# A nanobody against a Gordonia acyl carrier protein

The target is an acyl carrier protein from Gordonia, possibly a single domain of it: MEINKSDIRGILDKYGKLTVAAEEVSDDTDLFTVGLTSHATVNVMLGLEDLYDVEFPEEILKKSTFSSVNSLASALSTLVAAGV

The starting nanobody (VHH) is: QVQLVESGGGLVQAGGSLRLSCAASGFTFIVWRMEWYRQAPGKEREGVARIRALGHGTRYADSVKGRFTISRDNAKNTVYLQMNSLKPEDTAVYYCNVGAFLGDFEYLRYWGQGTQVTVSA

Folding the sequences together gives this model.
């Protein structure tokens, strides 16, 4: 499955509880400044895992991984390419 | 507190089957990833199978692919390991392991006490 940033934004809209629509957030904007809570991050992770059929390894379960659309896309690209 | 209780181990002849269970309590089961590990005498603990938090993704060690199946029943907070076509080299203590990513970026991991599986020739 190809990593599509619009799909990532869909998950953010569904689970991220952002203060603005995810479509209005730039790819590099720090999501925690636009309403992503650390609690909502768990549900965003689970939604992305389900969508892409991957598992985030413990080593990357940190704030920087979830900080932007770009950081999420980068992490997901790596996981999908590895087949995990 | 989180508690894990493994059961279903025992003595079985080569070619036989066993079904292990790991009953979990003290947490919301669906957000936890569930794994089976094993440790044979004198060897390092190794991963056997794991199942993703939402129950769709499974992974297996190459040595057990096609013979073992991991599953989970979220209503019962229980994970299972169906072990078929058992071999003497499957003899080990089998451990249930759970992990969860928490909303404060903390990762918690808990181990069960283990259940012995012995496969005789």
């Amino acid at each position: 499955m190809e990593i599509n940033k619009s799909d990532i934004r869909g998950i953010l809209d569904k689970y991220g509880k952002l203060t603005v629509a995810a479509e209005e957030v730039s790819d590099d904007t720090d999501l925690f400044t636009v309403g992503l809570t650390s609690h909502a991050t768990v549900n965003v992770m689970l939604g992305l895992e389900d969508l892409y059929d991957v598992e985030f390894p413990e080593e990357i379960l940190k704030k920087s991984t979830f900080s932007s659309v770009n950081s999420l896309a980068s992490a997901l690209s790596t996981l999908v390419a590895a087949g995990v | 507190q989180v508690q894990l209780v493994e059961s279903g181990g025992g003595l079985v002849q080569a070619g036989g089957s066993l079904r292990l269970s790991c009953a979990a309590s003290g947490f919301t089961f669906i957000v936890w990833r569930m794994e089976w590990y094993r440790q044979a005498p004198g060897k390092e603990r190794e991963g056997v199978a794991r199942i993703r938090a939402l129950g769709h993704g499974t992974r297996y060690a190459d040595s057990v692919k096609g013979r073992f199946t991991i599953s989970r029943d979220n209503a019962k907070n229980t994970v299972y390991l169906q072990m078929n076509s058992l071999k003497p080299e499957d003899t080990a203590v089998y451990y249930c392991n759970v992990g969860a990513f928490l909303g404060d970026f903390e990762y918690l991991r808990y181990w069960g006490q283990g259940t012995q599986v012995t496969v005789s020739a």

The target site has a largely hydrophobic part, including Tyr15, Phe32, Val42, Met45, Leu46, Leu61 and Phe66, and an acidic edge formed by Glu49, Asp50, Asp53, Glu55 and Glu58. Numbering is sequential along each chain and follows no antibody scheme. All structures and binding outcomes here are computed predictions, with nothing measured in an assay. Each variant is built on and compared with the working design, the best one so far.

## CDR3 aromatics and CDR2 arginines

R50S+F101L alters two loops of the starting design. In CDR2, Arg50 forms a salt bridge with target Glu55, while in CDR3, Phe101 lies against target Val42, Met45, Leu61 and Phe66. Predicted affinity falls, and the variant cannot be placed reliably on the target. Losing either the charge pair or the broad ring could be responsible.

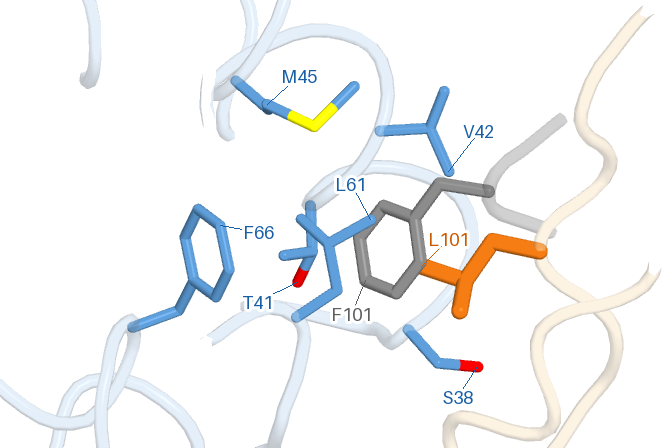
F101L beside target Val42, Met45, Leu61 and Phe66, with the old side chain gray, the new one orange and target residues blue. Dashes in these pictures mark polar contacts in a single prediction; the text counts only contacts that most of the models share.

G103R+F105G acts on CDR3, where the backbone of Gly103 hydrogen-bonds to target Ser38 and Phe105 rests among target Phe32, Ser38, Thr41, Lys62 and Lys63. The variant is expected to be a weaker binder, and its position is uncertain. Removing the ring may leave a gap, and arginine may strain a turn suited to glycine.

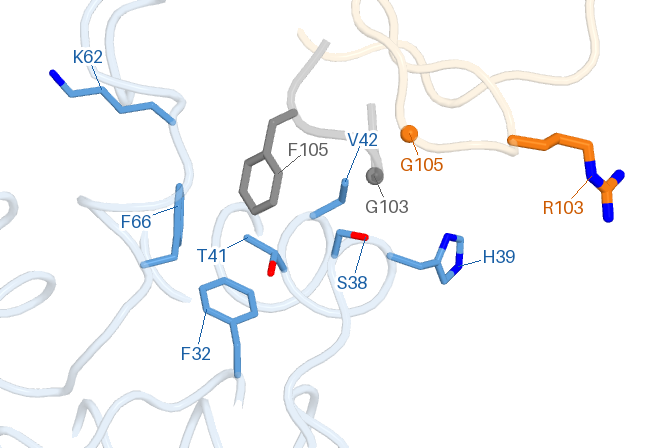
G103R+F105G laid onto the earlier design's pose, near target Phe32, Ser38, Thr41 and Lys62.

R52Y+F101N again replaces the binder's Phe101, along with Arg52, which pairs with target Asp53 and hydrogen-bonds to the backbone of Glu49. Predicted affinity falls sharply, with no dependable model of the complex. Tyrosine cannot supply a positive charge to the acidic edge, though its effect cannot be separated from that of the asparagine.

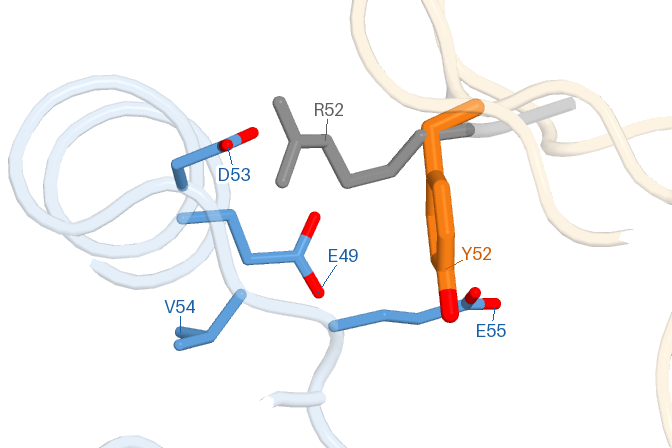
R52Y laid onto the earlier design's pose, beside target Glu49, Asp53, Val54 and Glu55.

F105I changes only the binder ring that sits between target Phe32, Thr41 and the two lysines. Predicted affinity falls, and no clear binding mode emerges. Isoleucine is still hydrophobic, so the position probably depends on the size or flat shape of phenylalanine. The starting sequence remains the working design.

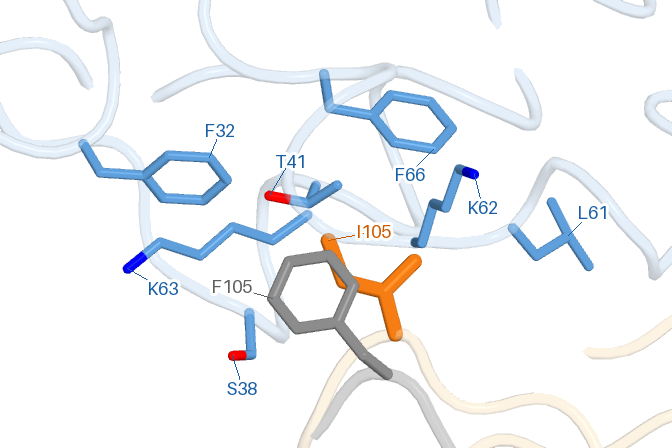
F105I among target Phe32, Ser38, Thr41, Lys62 and Lys63.

## The CDR2 tip and the CDR3 stretch near Val42

A53V+A100I enlarges two binder alanines. Ala53 contacts target Leu46, and Ala100 has no consistent partner on the target. Predicted affinity rises, and this becomes the working design.

Val53 only grazes Leu46 and Ile100 makes no lasting target contact, but their surroundings shift. Binder Trp32, Arg52 and Leu54 gain contacts with target Glu58, Asp50 and Tyr15, respectively. Binder Phe101 moves away from Leu61 toward Ser38 and His39, and Tyr107 leaves Glu58 and lies over Val42, Met45 and Leu61. The added bulk may reshape the loops, although neither change can be credited alone.

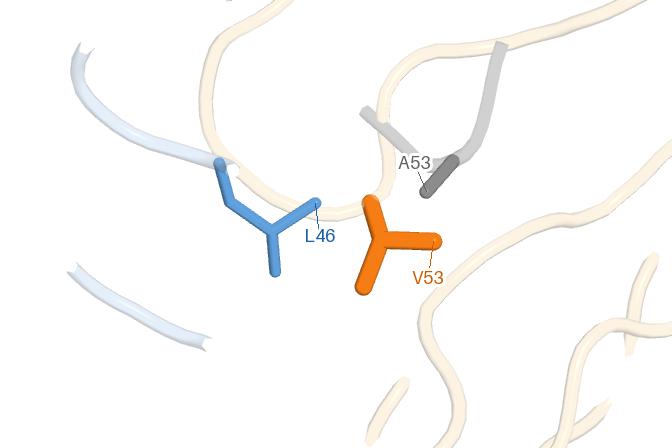
A53V next to target Leu46.

L54A trims the CDR2 leucine that now spans target Tyr15 and Leu46. The result is expected to be a much weaker binder. Alanine loses Tyr15 and scarcely reaches Leu46. As this change comes alone, it is good evidence that covering this hydrophobic patch matters.

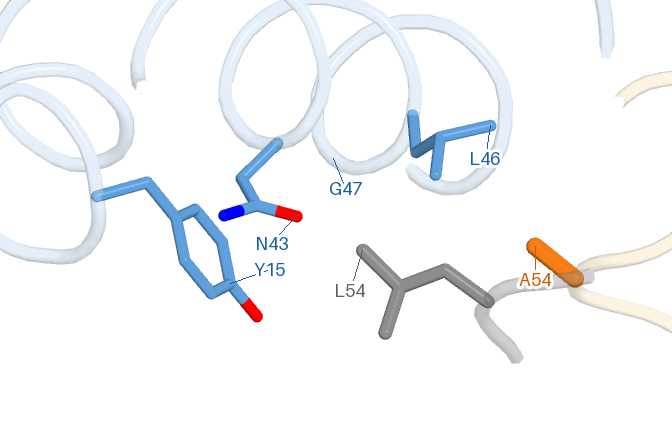
L54A facing target Tyr15, Asn43, Leu46 and Gly47.

F101D+Y107M replaces two CDR3 rings: Phe101, against target Ser38, His39 and Val42, and Tyr107, over Val42, Met45 and Leu61. Predicted affinity drops steeply, and the pose is unresolved. A negative charge near Val42 could be costly to bury, and flexible methionine may cover the surface less well than a ring.

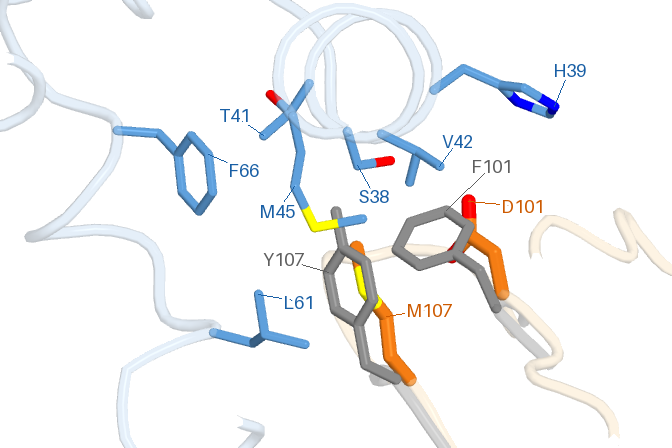
F101D+Y107M near target Ser38, His39, Val42, Met45 and Leu61.

R50N+L54W changes the binder's salt-bridge partner for target Glu55 and its leucine on Tyr15 and Leu46. A large fall in predicted affinity follows. Asn50 keeps a hydrogen bond to Glu55 but lacks the charge, while Trp54 retains the leucine's partners and adds Asn43. Binder Arg52 loses its salt bridge to Asp50, and Trp32 loses Glu58. The bulky ring may displace CDR2, compounding the missing charge.

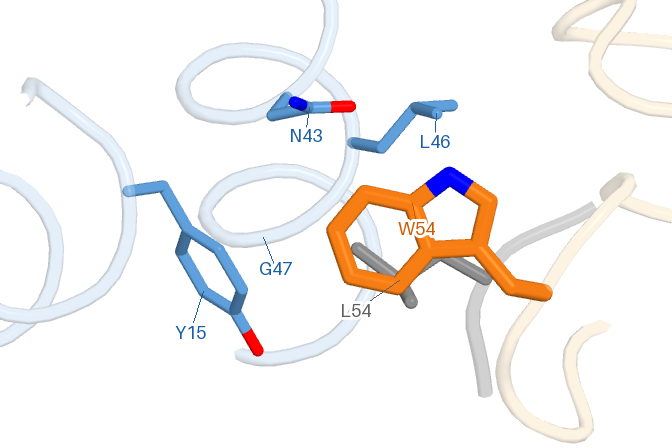
L54W against target Tyr15, Asn43, Leu46 and Gly47.

F101N+Y107F returns to binder Phe101, beside target Ser38, His39 and Val42, and Tyr107, on Val42, Met45 and Leu61. This variant is expected to be a stronger binder and takes over as the working design. Asn101 touches only Val42, Phe107 keeps the tyrosine's partners, and binder Phe105 slips off Ser38. Removing a hydroxyl from a hydrophobic surface may help, but the contacts do not establish the cause. F101N also appeared with R52Y, so either that earlier loss came from the tyrosine or asparagine suits only the rearranged interface.

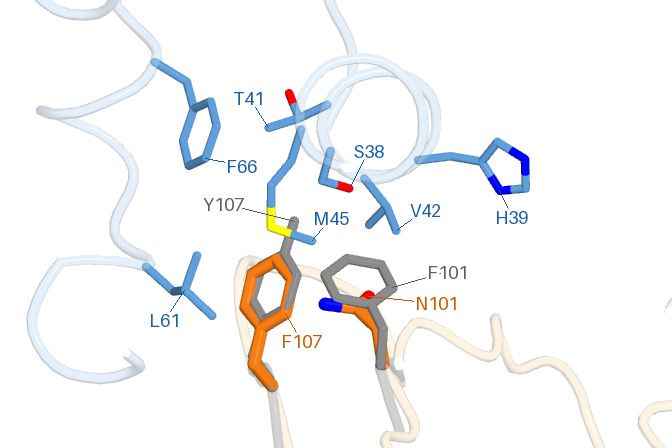
F101N+Y107F near target Ser38, His39, Val42, Met45 and Leu61.

## CDR1 and the hydrophobic contacts

F29G removes a CDR1 ring that has no regular contact with the target. Predicted affinity rises, and the change is carried into the working design. Gly29 has no stable target partner either, so contacts do not explain the gain. An effect on loop shape is one possibility.

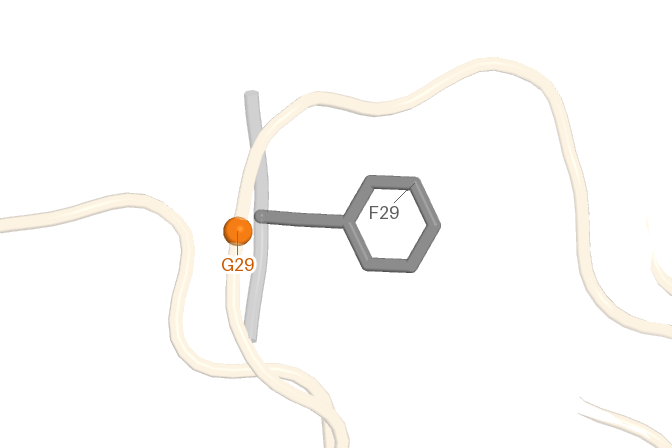
F29G, with no target residue close enough to be drawn.

F105L+F107Y changes binder Phe105, which in the working design contacts target Phe32, Ser38, Thr41, Lys62 and Lys63, and Phe107, on Val42, Met45 and Leu61. Predicted affinity falls a long way. Leu105 no longer reaches Phe32 or Lys62. Tyr107 keeps the hydrophobic contacts and adds hydrogen bonds to Thr41 and the Val42 backbone, yet these do not rescue the pair. Given the F105I result, losing the ring at 105 is a likely contributor.

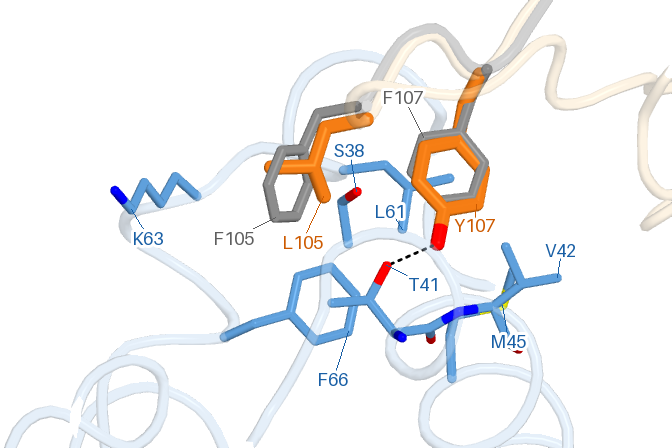
F105L+F107Y near target Thr41, Val42, Met45, Leu61 and Lys63.

V31N+L54F replaces binder Val31, which just brushes target Leu46, and Leu54, on Tyr15 and Leu46. The variant is expected to be a far weaker binder. Asn31 has no persistent contact, while Phe54 extends to Asn43 and Gly47. Binder Trp32 gains Leu46, Arg33 gains a salt bridge to Glu55 and Arg52 leans on Glu49, but Arg52 gives up its salt bridges to Asp50 and Glu55. As with tryptophan, a ring at 54 may disturb the neighbouring arginine, though V31N could contribute.

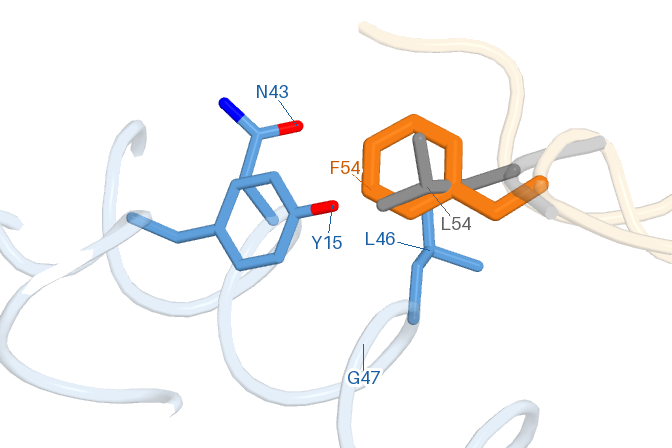
L54F against target Tyr15, Asn43, Leu46 and Gly47.

## The acidic edge and its neighbours

R109H replaces the CDR3 arginine that forms a salt bridge with target Glu58. Predicted affinity falls. His109 still touches and hydrogen-bonds to Glu58, while binder Arg52 loses its bridge to Asp50. A shorter, mostly neutral side chain appears to be an incomplete substitute for the charge.

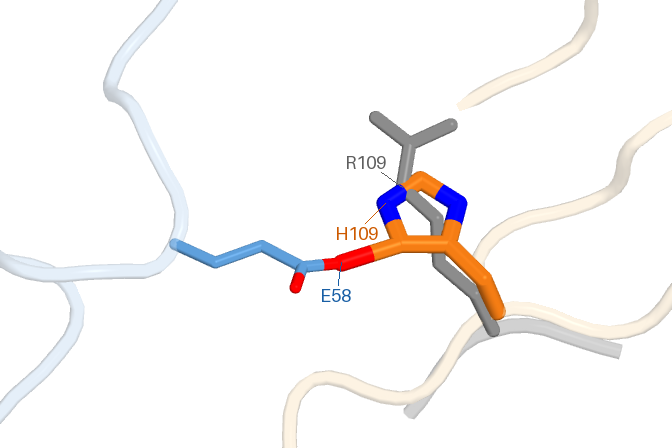
R109H beside target Glu58.

G55D puts an acid in place of a CDR2 glycine that lightly touches target Asp50. The expected result is a much weaker binder, with no trustworthy pose. Repulsion from Asp50 is a plausible cause, and the turn may also need glycine's backbone freedom.

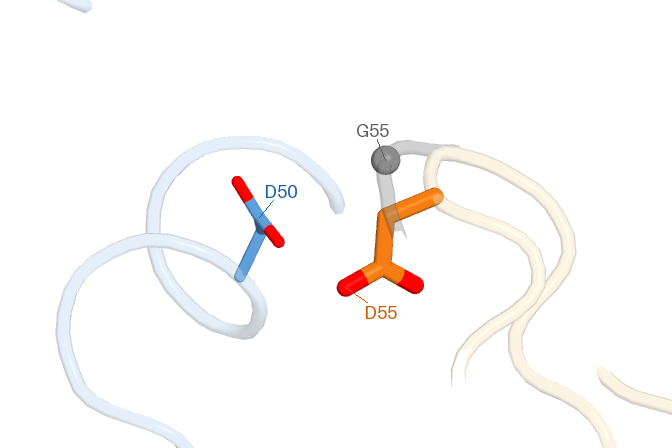
G55D beside target Asp50.

R52S+L54G shortens two CDR2 side chains. Arg52 bridges to target Asp50, Asp53 and Glu55 and hydrogen-bonds to the backbones of Glu49 and Val54, while Leu54 covers Tyr15 and Leu46. Predicted affinity falls heavily. Ser52 merely skims Glu55, and Gly54 makes only faint contact with Leu46 and Asp50. The loop probably loses both its charged and its hydrophobic anchor.

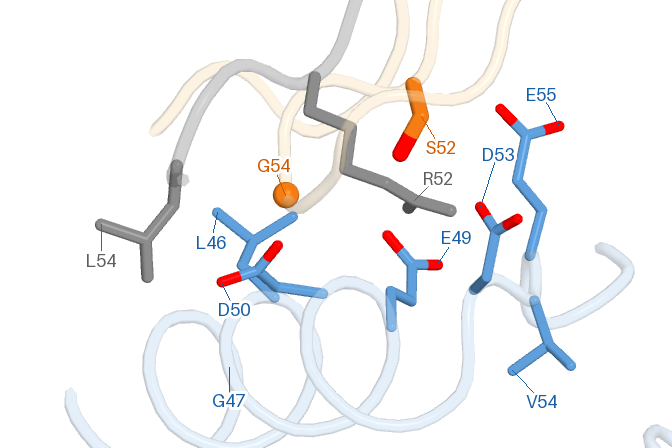
R52S+L54G near target Leu46, Glu49, Asp50, Asp53 and Glu55.

R50Y+F107L exchanges the binder arginine paired with target Glu55 and the ring over Val42, Met45 and Leu61. This is expected to be a substantially weaker binder. Tyr50 lies against Glu55 without a salt bridge, and Leu107 loses Val42, although binder Phe105 picks up Phe66. Both the lost charge and the reduced coverage may count.

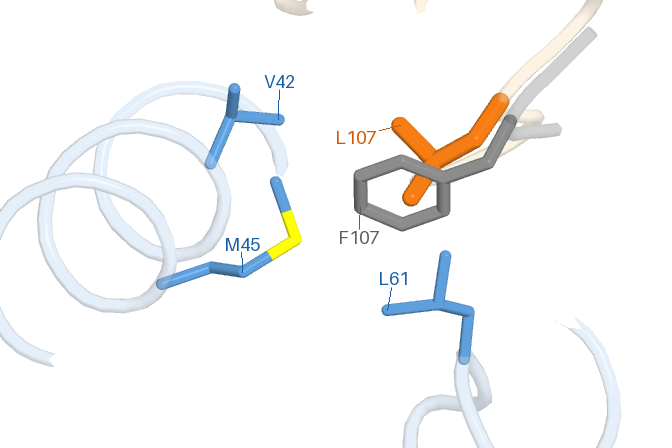
F107L over target Val42, Met45 and Leu61.

L54Y+F107I alters binder Leu54, on target Tyr15 and Leu46, and Phe107, on Val42, Met45 and Leu61. Predicted affinity falls markedly, and the complex has no well-defined arrangement. The result agrees with the other variants that put a ring at 54 or remove one at 107, without separating the two effects.

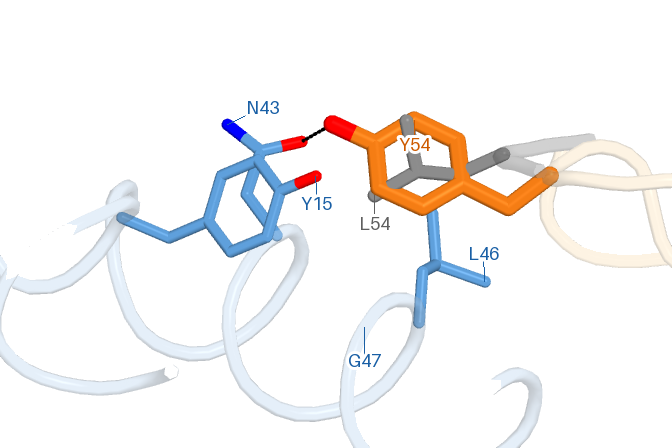
L54Y facing target Tyr15, Asn43, Leu46 and Gly47.

R109S shortens the binder's salt-bridge partner for target Glu58. The loss in predicted affinity is large. Ser109 hardly reaches Glu58. Binder Arg33 pairs with that acid instead, leaving Glu49 and Glu55, and Arg52 loses its bridge to Asp50. Serine fares worse than histidine, which suggests that reach matters as well as charge, and that Arg109 helps keep the other arginines on their partners.

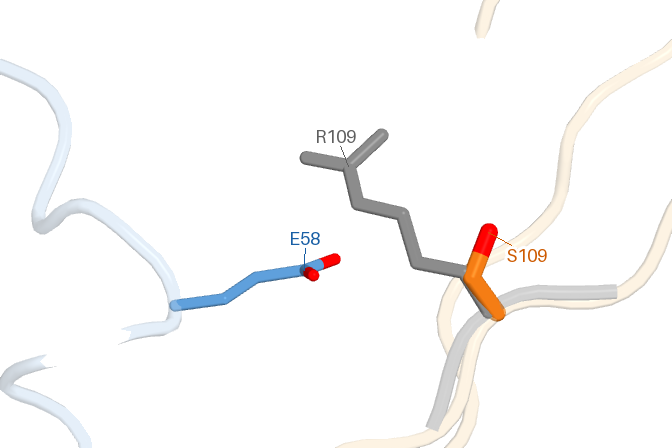
R109S beside target Glu58.

## The whole interface

The best design overall carries F29G+A53V+A100I+F101N+Y107F. It is expected to be a much stronger binder than the starting nanobody, and its interface is modelled with confidence.

Its sequence is: QVQLVESGGGLVQAGGSLRLSCAASGFTGIVWRMEWYRQAPGKEREGVARIRVLGHGTRYADSVKGRFTISRDNAKNTVYLQMNSLKPEDTAVYYCNVGINLGDFEFLRYWGQGTQVTVSA

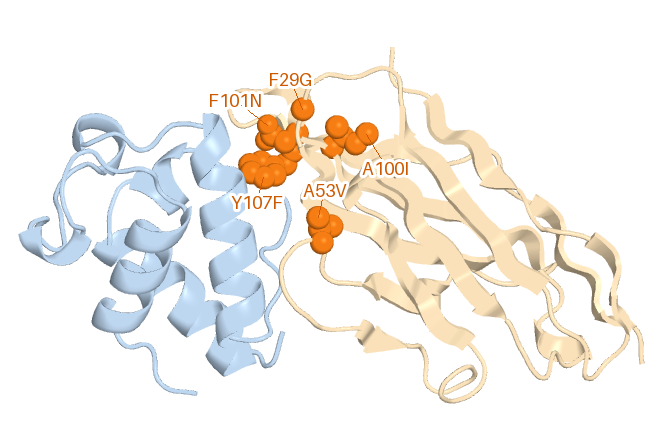
The final complex, with the target pale blue, the binder pale orange and side chains that differ from the start shown as orange spheres.

## What this target wants

The predictions favor positive side chains along the acidic edge. Binder Arg33 meets target Glu49, Arg50 meets Glu55, Arg52 spans Asp50, Asp53 and Glu55, Arg59 pairs with Asp53 and Glu55, and Arg109 holds Glu58. Only Arg109 is tested alone. The evidence for Arg50 and Arg52 comes from paired changes, and that for Arg33 and Arg59 from modelled contacts.

On the hydrophobic part, the predictions favor particular shapes: phenylalanine at binder position 105 beside target Phe32 and the lysines, a ring at 107 over Val42, Met45 and Leu61, and leucine at 54 on Tyr15 and Leu46. Binder Ile30 and Trp32 add to this coverage. Position 101 accepts a small, neutral polar side chain when paired with Phe107. Positions 29, 53 and 100 make little or no contact, yet changes there accompany predicted gains, possibly through loop shape.

The predictions disfavor neutral replacements for the tested arginines, an acid at binder position 55, smaller or aromatic residues at 54, and aliphatic residues at 105 or 107. Extra contacts alone are a poor guide, since several variants that add them are still expected to be weaker binders.